A minibinder for a glutathione S-transferase N-terminal domain

The target was a glutathione S-transferase N-terminal domain-containing protein from Pectobacterium odoriferum.

Target sequence: MPKILGRTSSFNVQKVLWLCDELAIPFHREDWGEGYKSPQSPEFLALNPNAMIPVIQDEDFVMWESNAIIRYLTNAKDGA

Starting binder sequence: GNYVVLEINDDGELVFNARSPDERILALLDYFDEIDRKYKSMTPKQRKKFKKEVNKQSEEIASLPKKDRSKGMLKFVKDLLEFQ

The predicted pose of the binder on its target:
Amino acid sequence: MPKILGRTSSFNVQKVLWLCDELAIPFHREDWGEGYKSPQSPEFLALNPNAMIPVIQDEDFVMWESNAIIRYLTNAKDGA
Amino acid sequence: GNYVVLEINDDGELVFNARSPDERILALLDYFDEIDRKYKSMTPKQRKKFKKEVNKQSEEIASLPKKDRSKGMLKFVKDLLEFQ
Repeated sequence: MPKILGRTSSFNVQKVLWLCDELAIPFHREDWGEGYKSPQSPEFLALNPNAMIPVIQDEDFVMWESNAIIRYLTNAKDGA
Repeated sequence: GNYVVLEINDDGELVFNARSPDERILALLDYFDEIDRKYKSMTPKQRKKFKKEVNKQSEEIASLPKKDRSKGMLKFVKDLLEFQ
């Protein structure tokens, strides 16, 4: 089950959450960003050195940039 | 090819007129690309106003029950496409 790092009030995070709902992909989400844990922290920078939300993590797989994540999830669901 | 149109149904609700979930997903990806192109064409003053609207509506969606999120996102996309 993929983990999505990012606060729900971020537009780019909302794009990913919306796509997961449309594709019936279950996910776990952690609050990161303004008002929560900082993307500038060492643990977040280890996942995304650009310090930007969202980040998707599934076991050893990590990907960032919301448009890239959306294309990945769409292709994985549709054409796996 | 086929495209999906945002429209208002007989109940006054904003919906996608899509034949399949795949068509709905592809249409939203196209709308996200269009919003990005629109933003890139904006002046700094327009971008500031646009970001303010984006932040406002993102917060509204975050406050919605999960069952209402998809409809809220559709309205959000429509508003951003029509942004002046």

All structures, and all gains, losses and ties in affinity, were computed rather than measured.

The D22R variant of the binder was predicted to gain affinity. Asp22, in the binder's first helix, had placed a negative charge close to the target's Asp78. Arginine only grazed the target's Thr74, Asn75 and Asp78, so the benefit probably came from relieving repulsion. The binder's Phe16 also settled against the target's Trp18. This variant became the working design.

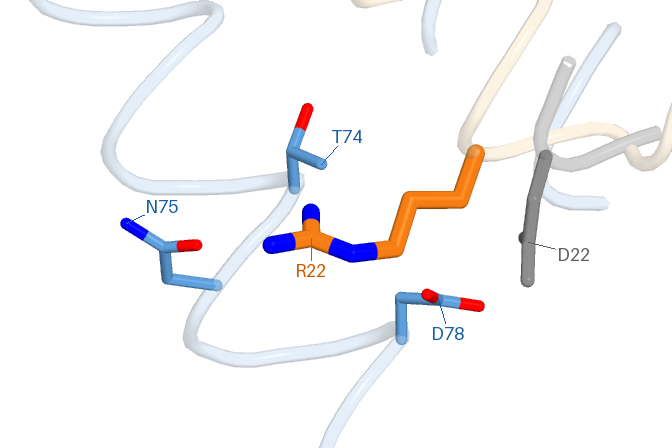
The D22R replacement near the target's Thr74, Asn75 and Asp78, with the old side chain in gray, the new one in orange and target residues in blue. In every panel, a dashed line is a polar contact in that particular model; the description keeps to bonds found in a majority of the models.

Taken alone, F32L was expected to bind less tightly than the working design. Phe32, also in the first helix, had rested against the target's Phe11, Lys15 and Ile70. Leucine no longer reached Ile70, and the binder's Ile61 lost touch with the target's Gln14. The smaller side chain apparently underfilled the site, and phenylalanine stayed.

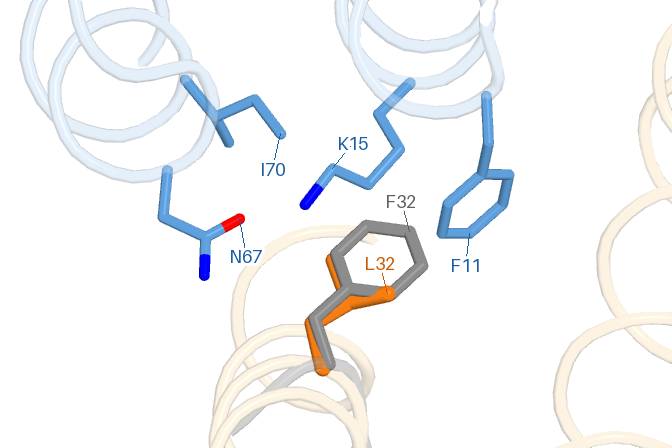
F32L with the target's Phe11, Lys15, Asn67 and Ile70.

With F32E/M73V, predicted affinity worsened sharply. The binder's Phe32 and its third-helix Met73 had both covered the target's Phe11 and Lys15, with Met73 extending to Gln14 and Trp18. The variant could not be placed on the target with confidence. A charge in a nonpolar site and a shortened side chain could each have done harm, but their effects could not be separated. Neither was kept.

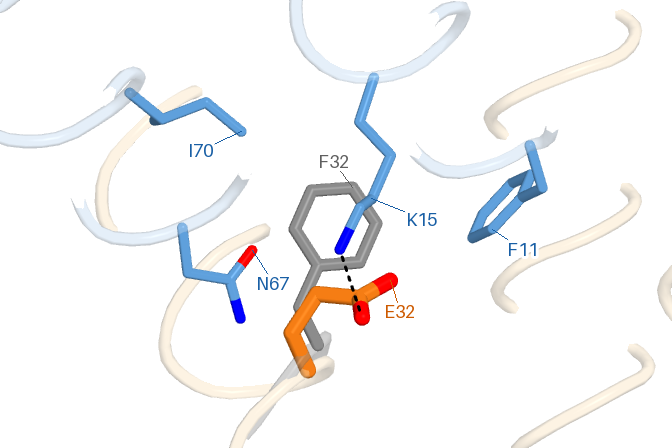
The F32E replacement with the target's Phe11, Lys15, Asn67 and Ile70.

Modelled binding with N55D held about level. Neither asparagine nor aspartate at this position in the binder's second helix made a lasting contact with the target, which probably explains why the added charge mattered little. A new contact between the binder's Lys66 and the target's Asp21 brought no evident benefit, and the working design was unchanged.

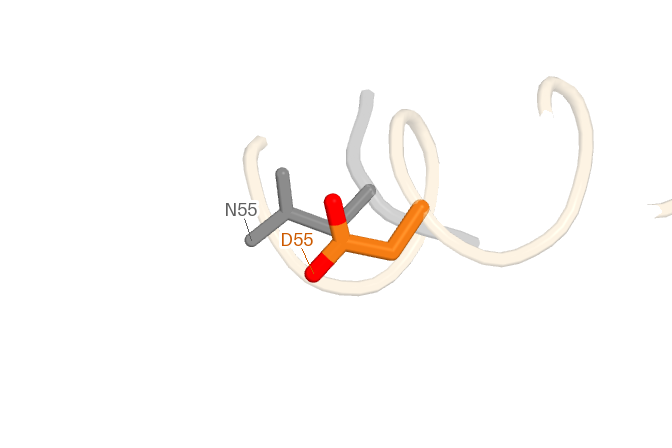
N55D, with no target residue near enough to be drawn.

Tighter binding was computed for S58A/A62Q, both in the second helix. The binder's Ser58 had touched the target's Ser9 and hydrogen-bonded to the backbone of Phe11; alanine gave up that bond and lay against Ser9 and Gln14. The binder's Ala62 had touched the target's Thr8 and Ser9, whereas glutamine touched Thr8 and hydrogen-bonded to Gln14. Either the new packing or the new bond might have helped, and both replacements entered the working design.

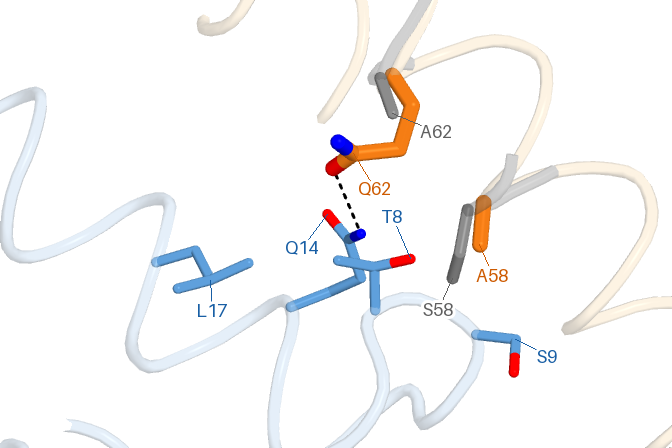
S58A/A62Q with the target's Thr8, Ser9, Gln14 and Leu17, the old binder laid onto the new pose.

The F16W/R69V variant was predicted to lose a great deal of affinity. Phe16, on the binder's second strand, had leaned on the target's Trp18, and Arg69, in its third helix, had formed a salt bridge with the target's Asp21. No reliable bound structure emerged. Tryptophan may have been too bulky, and valine could not supply a positive charge, but the loss could not be assigned to either. The pair was dropped.

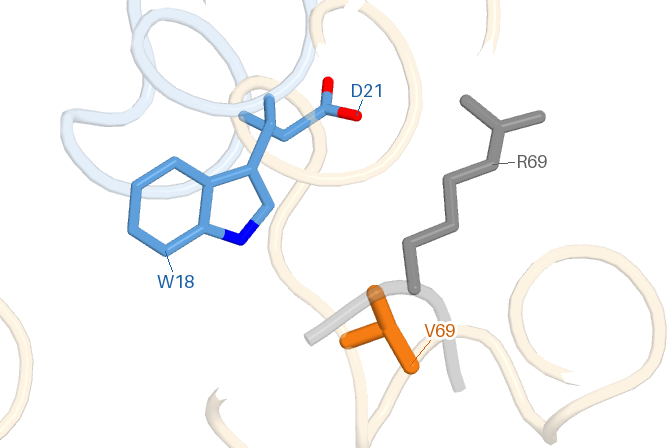
R69V beside the target's Trp18 and Asp21, the variant laid onto the earlier design's pose.

On its own, I61V was expected to bind about as tightly as the working design. Isoleucine in this second-helix position only brushed the target's Gln14, as did valine, so removing a methyl group seemingly sacrificed little. The binder's Asn55 acquired a hydrogen bond to the target's Arg7 without shifting the outcome. Isoleucine was retained.

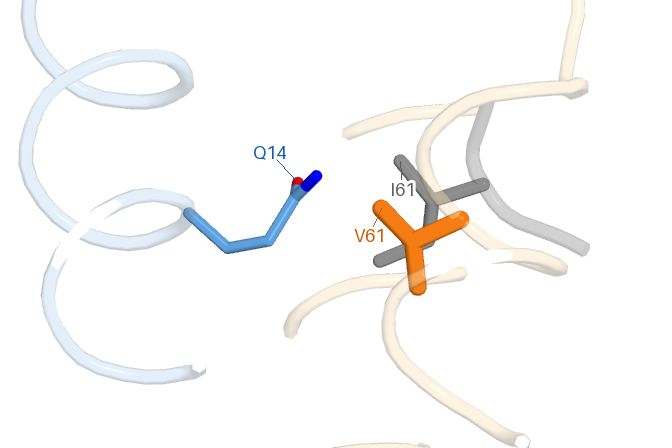
I61V beside the target's Gln14.

For S70A, predicted affinity worsened. Ser70, in the binder's third helix, had hydrogen-bonded to the target's Glu22; alanine, lacking the hydroxyl, made only glancing contact with Glu22 and Trp18. The binder's Phe16, Pro21 and Gln62 also lost interactions, although its Met73 gained some. A small hydrogen-bond donor appeared to suit the neighboring carboxylate, and serine stayed.

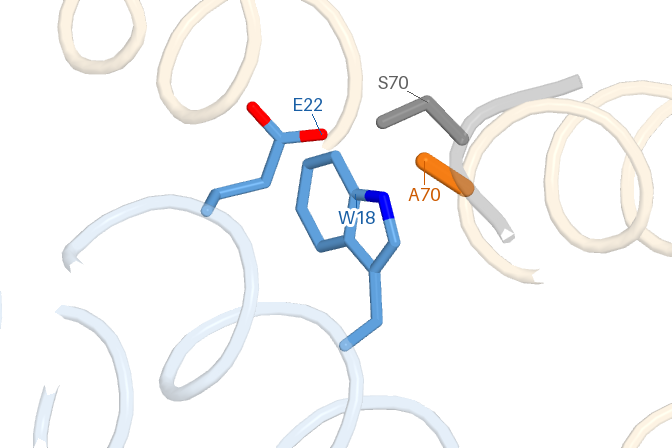
S70A with the target's Trp18 and Glu22.

Modelled binding with M73L weakened. In the working design, the binder's Met73 lay against the target's Gln14 and Trp18. Leucine kept Trp18 but exchanged Gln14 for Phe11, and the binder's Phe32, Ile35 and Ala58 lost packing contacts. Despite a new hydrogen bond from the binder's Ser70 to Trp18, the branched side chain seemed to fit less well than flexible methionine, and it was not adopted.

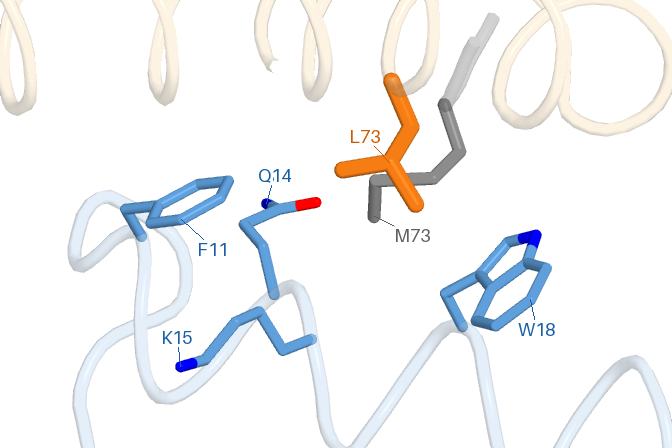
M73L among the target's Phe11, Gln14, Lys15 and Trp18.

Essentially unaltered binding was computed for Q62A. Restoring alanine to the binder removed the hydrogen bond to the target's Gln14 but preserved contact with Thr8, while the binder's Ala58 shifted toward the target's Ser10 and Phe11. Since this variant retained S58A without its partner, it suggested that S58A accounted for most of the pair's earlier gain. The working design kept Gln62.

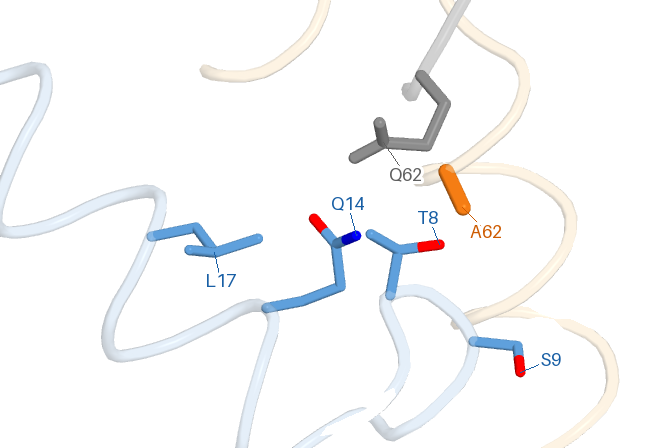
Q62A with the target's Thr8, Ser9, Gln14 and Leu17.

The M73Y variant was predicted to lose affinity. Tyrosine maintained contact with the target's Trp18 and hydrogen-bonded to Asp21, and the binder's Leu74 and Val77 also met Trp18. Like leucine, however, it gave up methionine's contact with the target's Gln14. Fit between Gln14 and Trp18 apparently counted for more than an added polar bond, and methionine remained.

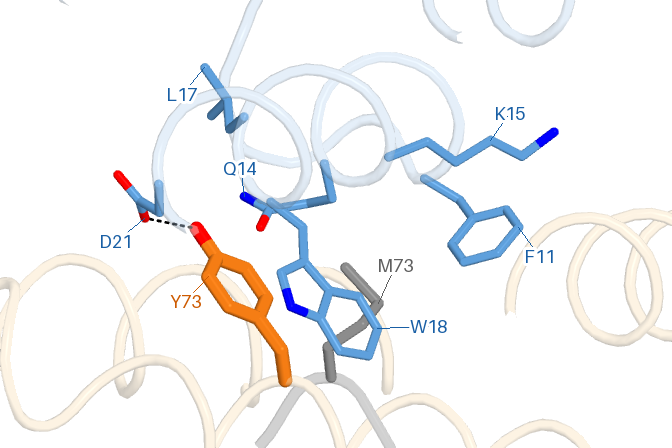
M73Y with the target's Phe11, Gln14, Lys15, Leu17, Trp18 and Asp21.

By itself, R24N was expected to bind less tightly than the working design. Arg24, in the binder's first helix, had lain against the target's Glu22 and formed a salt bridge with it. The shorter, neutral asparagine scarcely reached Glu22 or Trp18, and the binder's Asp36 came near the like-charged Glu65 of the target. Loss of the charge pair was the likeliest cause, and arginine stayed.

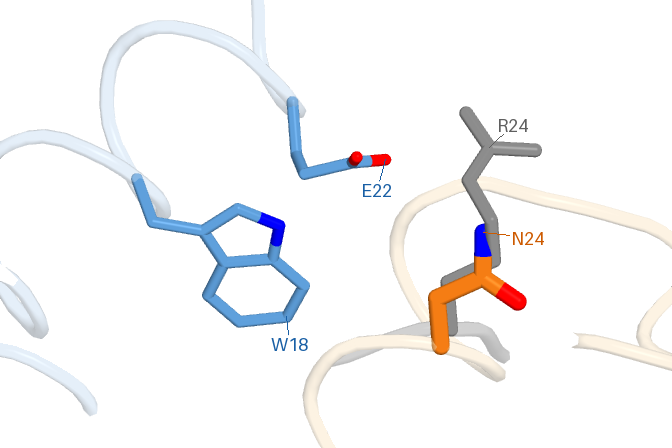
R24N near the target's Trp18 and Glu22.

With R22Y, predicted affinity was roughly maintained. In the working design as now modelled, the binder's Arg22 formed a salt bridge with the target's Asp78. Tyrosine instead spread across the target's Leu23, Thr74, Lys77 and Asp78. Packing may have compensated for the bridge, or the main requirement may simply have been the absence of a negative charge. Arginine was retained.

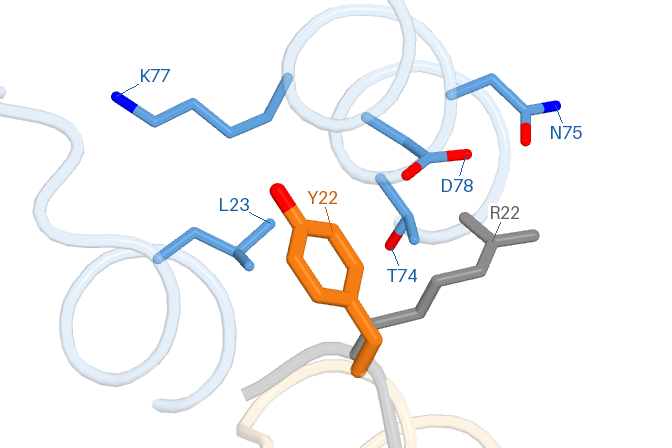
R22Y with the target's Leu23, Thr74, Asn75, Lys77 and Asp78.

Modelled binding with R24P/Q62A worsened. Proline at binder position 24 lost the salt bridge to the target's Glu22 and made no persistent contact, while alanine at 62 again touched Thr8 without bonding to Gln14. A new salt bridge between the binder's Asp30 and the target's Arg71 did not make up the difference. Because Q62A alone had been neutral, R24P was the probable cause, in agreement with R24N. Neither replacement was carried forward.

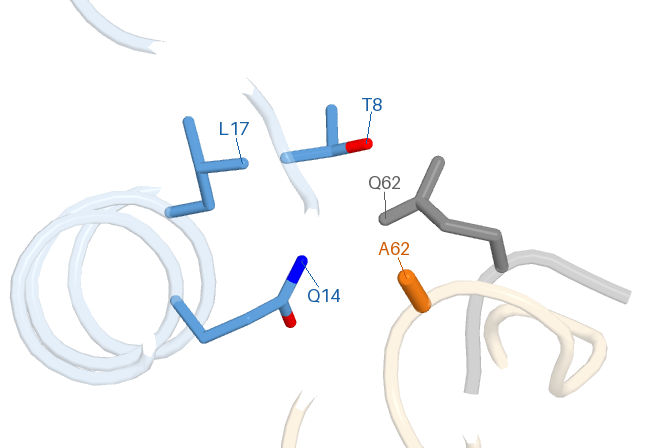
The Q62A replacement with the target's Thr8, Gln14 and Leu17.

Tighter binding was computed for F76I. Phe76, in the binder's third helix, had touched the target's Phe11 and Gln14; isoleucine touched only Phe11. The binder's Ala58 moved from Gln14 to the target's Ser10 and Phe11, its Leu29 reached the target's Asn67, and its Ile35 and Gln62 lost interactions. A smaller nonpolar group may have let the helices seat better, though similar shifts had accompanied the neutral Q62A, so the contacts did not fully explain the gain. F76I joined the working design.

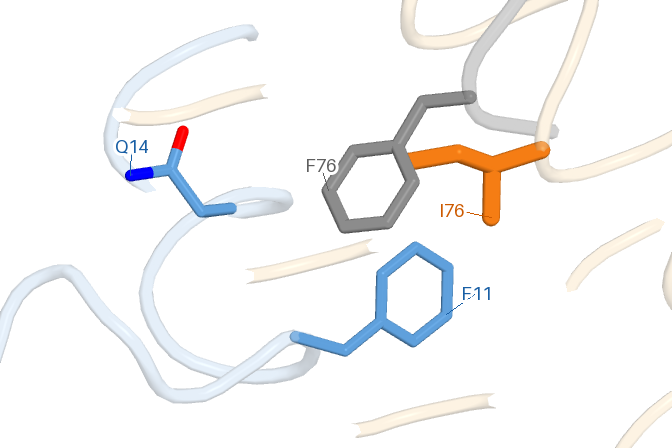
F76I beside the target's Phe11 and Gln14.

The Q62A variant of this new working design was predicted to keep about the same affinity. Here the binder's Gln62 had touched the target's Thr8 and Ser9, hydrogen-bonding to Thr8 and the Ser9 backbone. Alanine preserved only the packing against Thr8. The glutamine's bonds again seemed to add little, perhaps because water could satisfy the same groups. Gln62 was left in place.

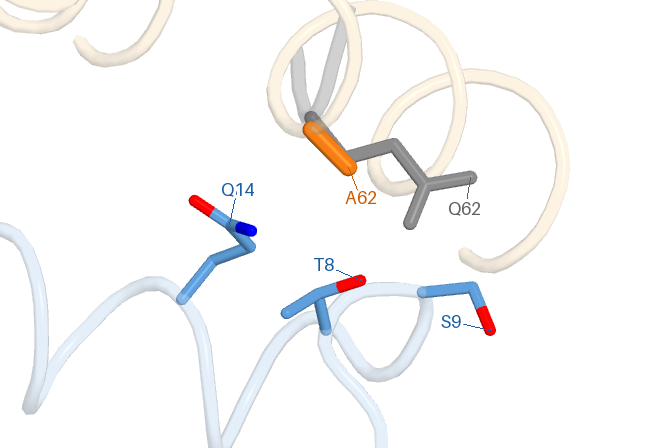
Q62A with the target's Thr8, Ser9 and Gln14.

Taken alone, I76E was expected to bind far less tightly than the working design. The binder's Ile76 had packed against the target's Phe11, which glutamate hardly reached. A carboxylate is costly to remove from water and gains little from an aromatic face, which probably accounted for the large loss. Isoleucine stayed.

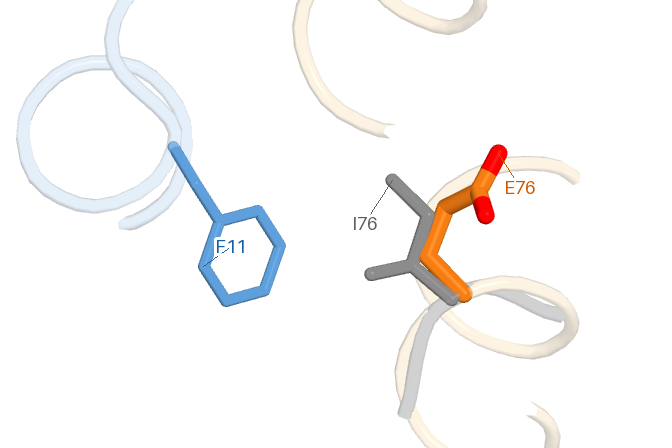
I76E beside the target's Phe11.

The best design overall carried D22R/S58A/A62Q/F76I. It was predicted to bind far better than the starting binder, with a confidently modelled interface.

Final binder sequence: GNYVVLEINDDGELVFNARSPRERILALLDYFDEIDRKYKSMTPKQRKKFKKEVNKQAEEIQSLPKKDRSKGMLKIVKDLLEFQ

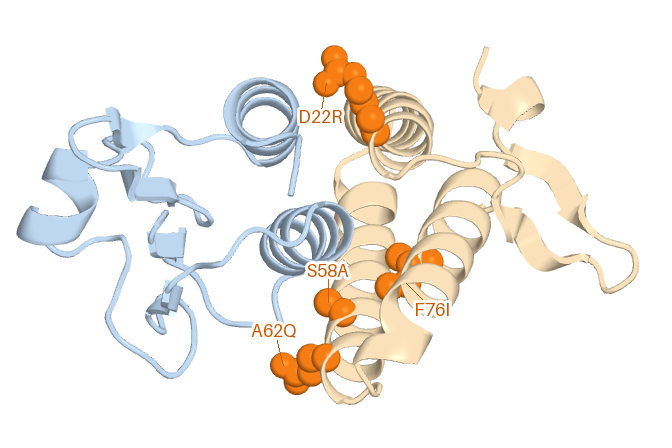
The final complex, with the target in pale blue, the binder in pale orange and side chains that differ from the start as orange spheres.

The predictions favored a nonpolar covering for the target's Phe11, Trp18 and Ile70. The binder's Val54, Ala58, Met73, Ile76 and Leu80 surrounded Phe11; its Phe16, Ile25, Leu28 and Met73 met Trp18; and its Ile25, Leu29 and Phe32 covered the neighboring surface from Leu19 to Ile70. Shape mattered as well: the preferred binder residues were phenylalanine over leucine at 32, methionine over leucine or tyrosine at 73, isoleucine over phenylalanine at 76, and probably alanine over serine at 58.

Around this core, the predictions favored partners for the target's acidic residues. Its Glu22 was best served by a long, positive side chain at binder position 24 and a small hydroxyl at 70. Its Asp78 accepted either arginine or tyrosine at binder position 22, and its Asp21 paired with the binder's Arg69, which was never tested alone. Binder positions 55, 61 and 62 tolerated the replacements tried. The changes to avoid were an acid facing the target's Asp78 or Phe11, removal of either partner of Glu22, and the paired replacements F32E/M73V and F16W/R69V.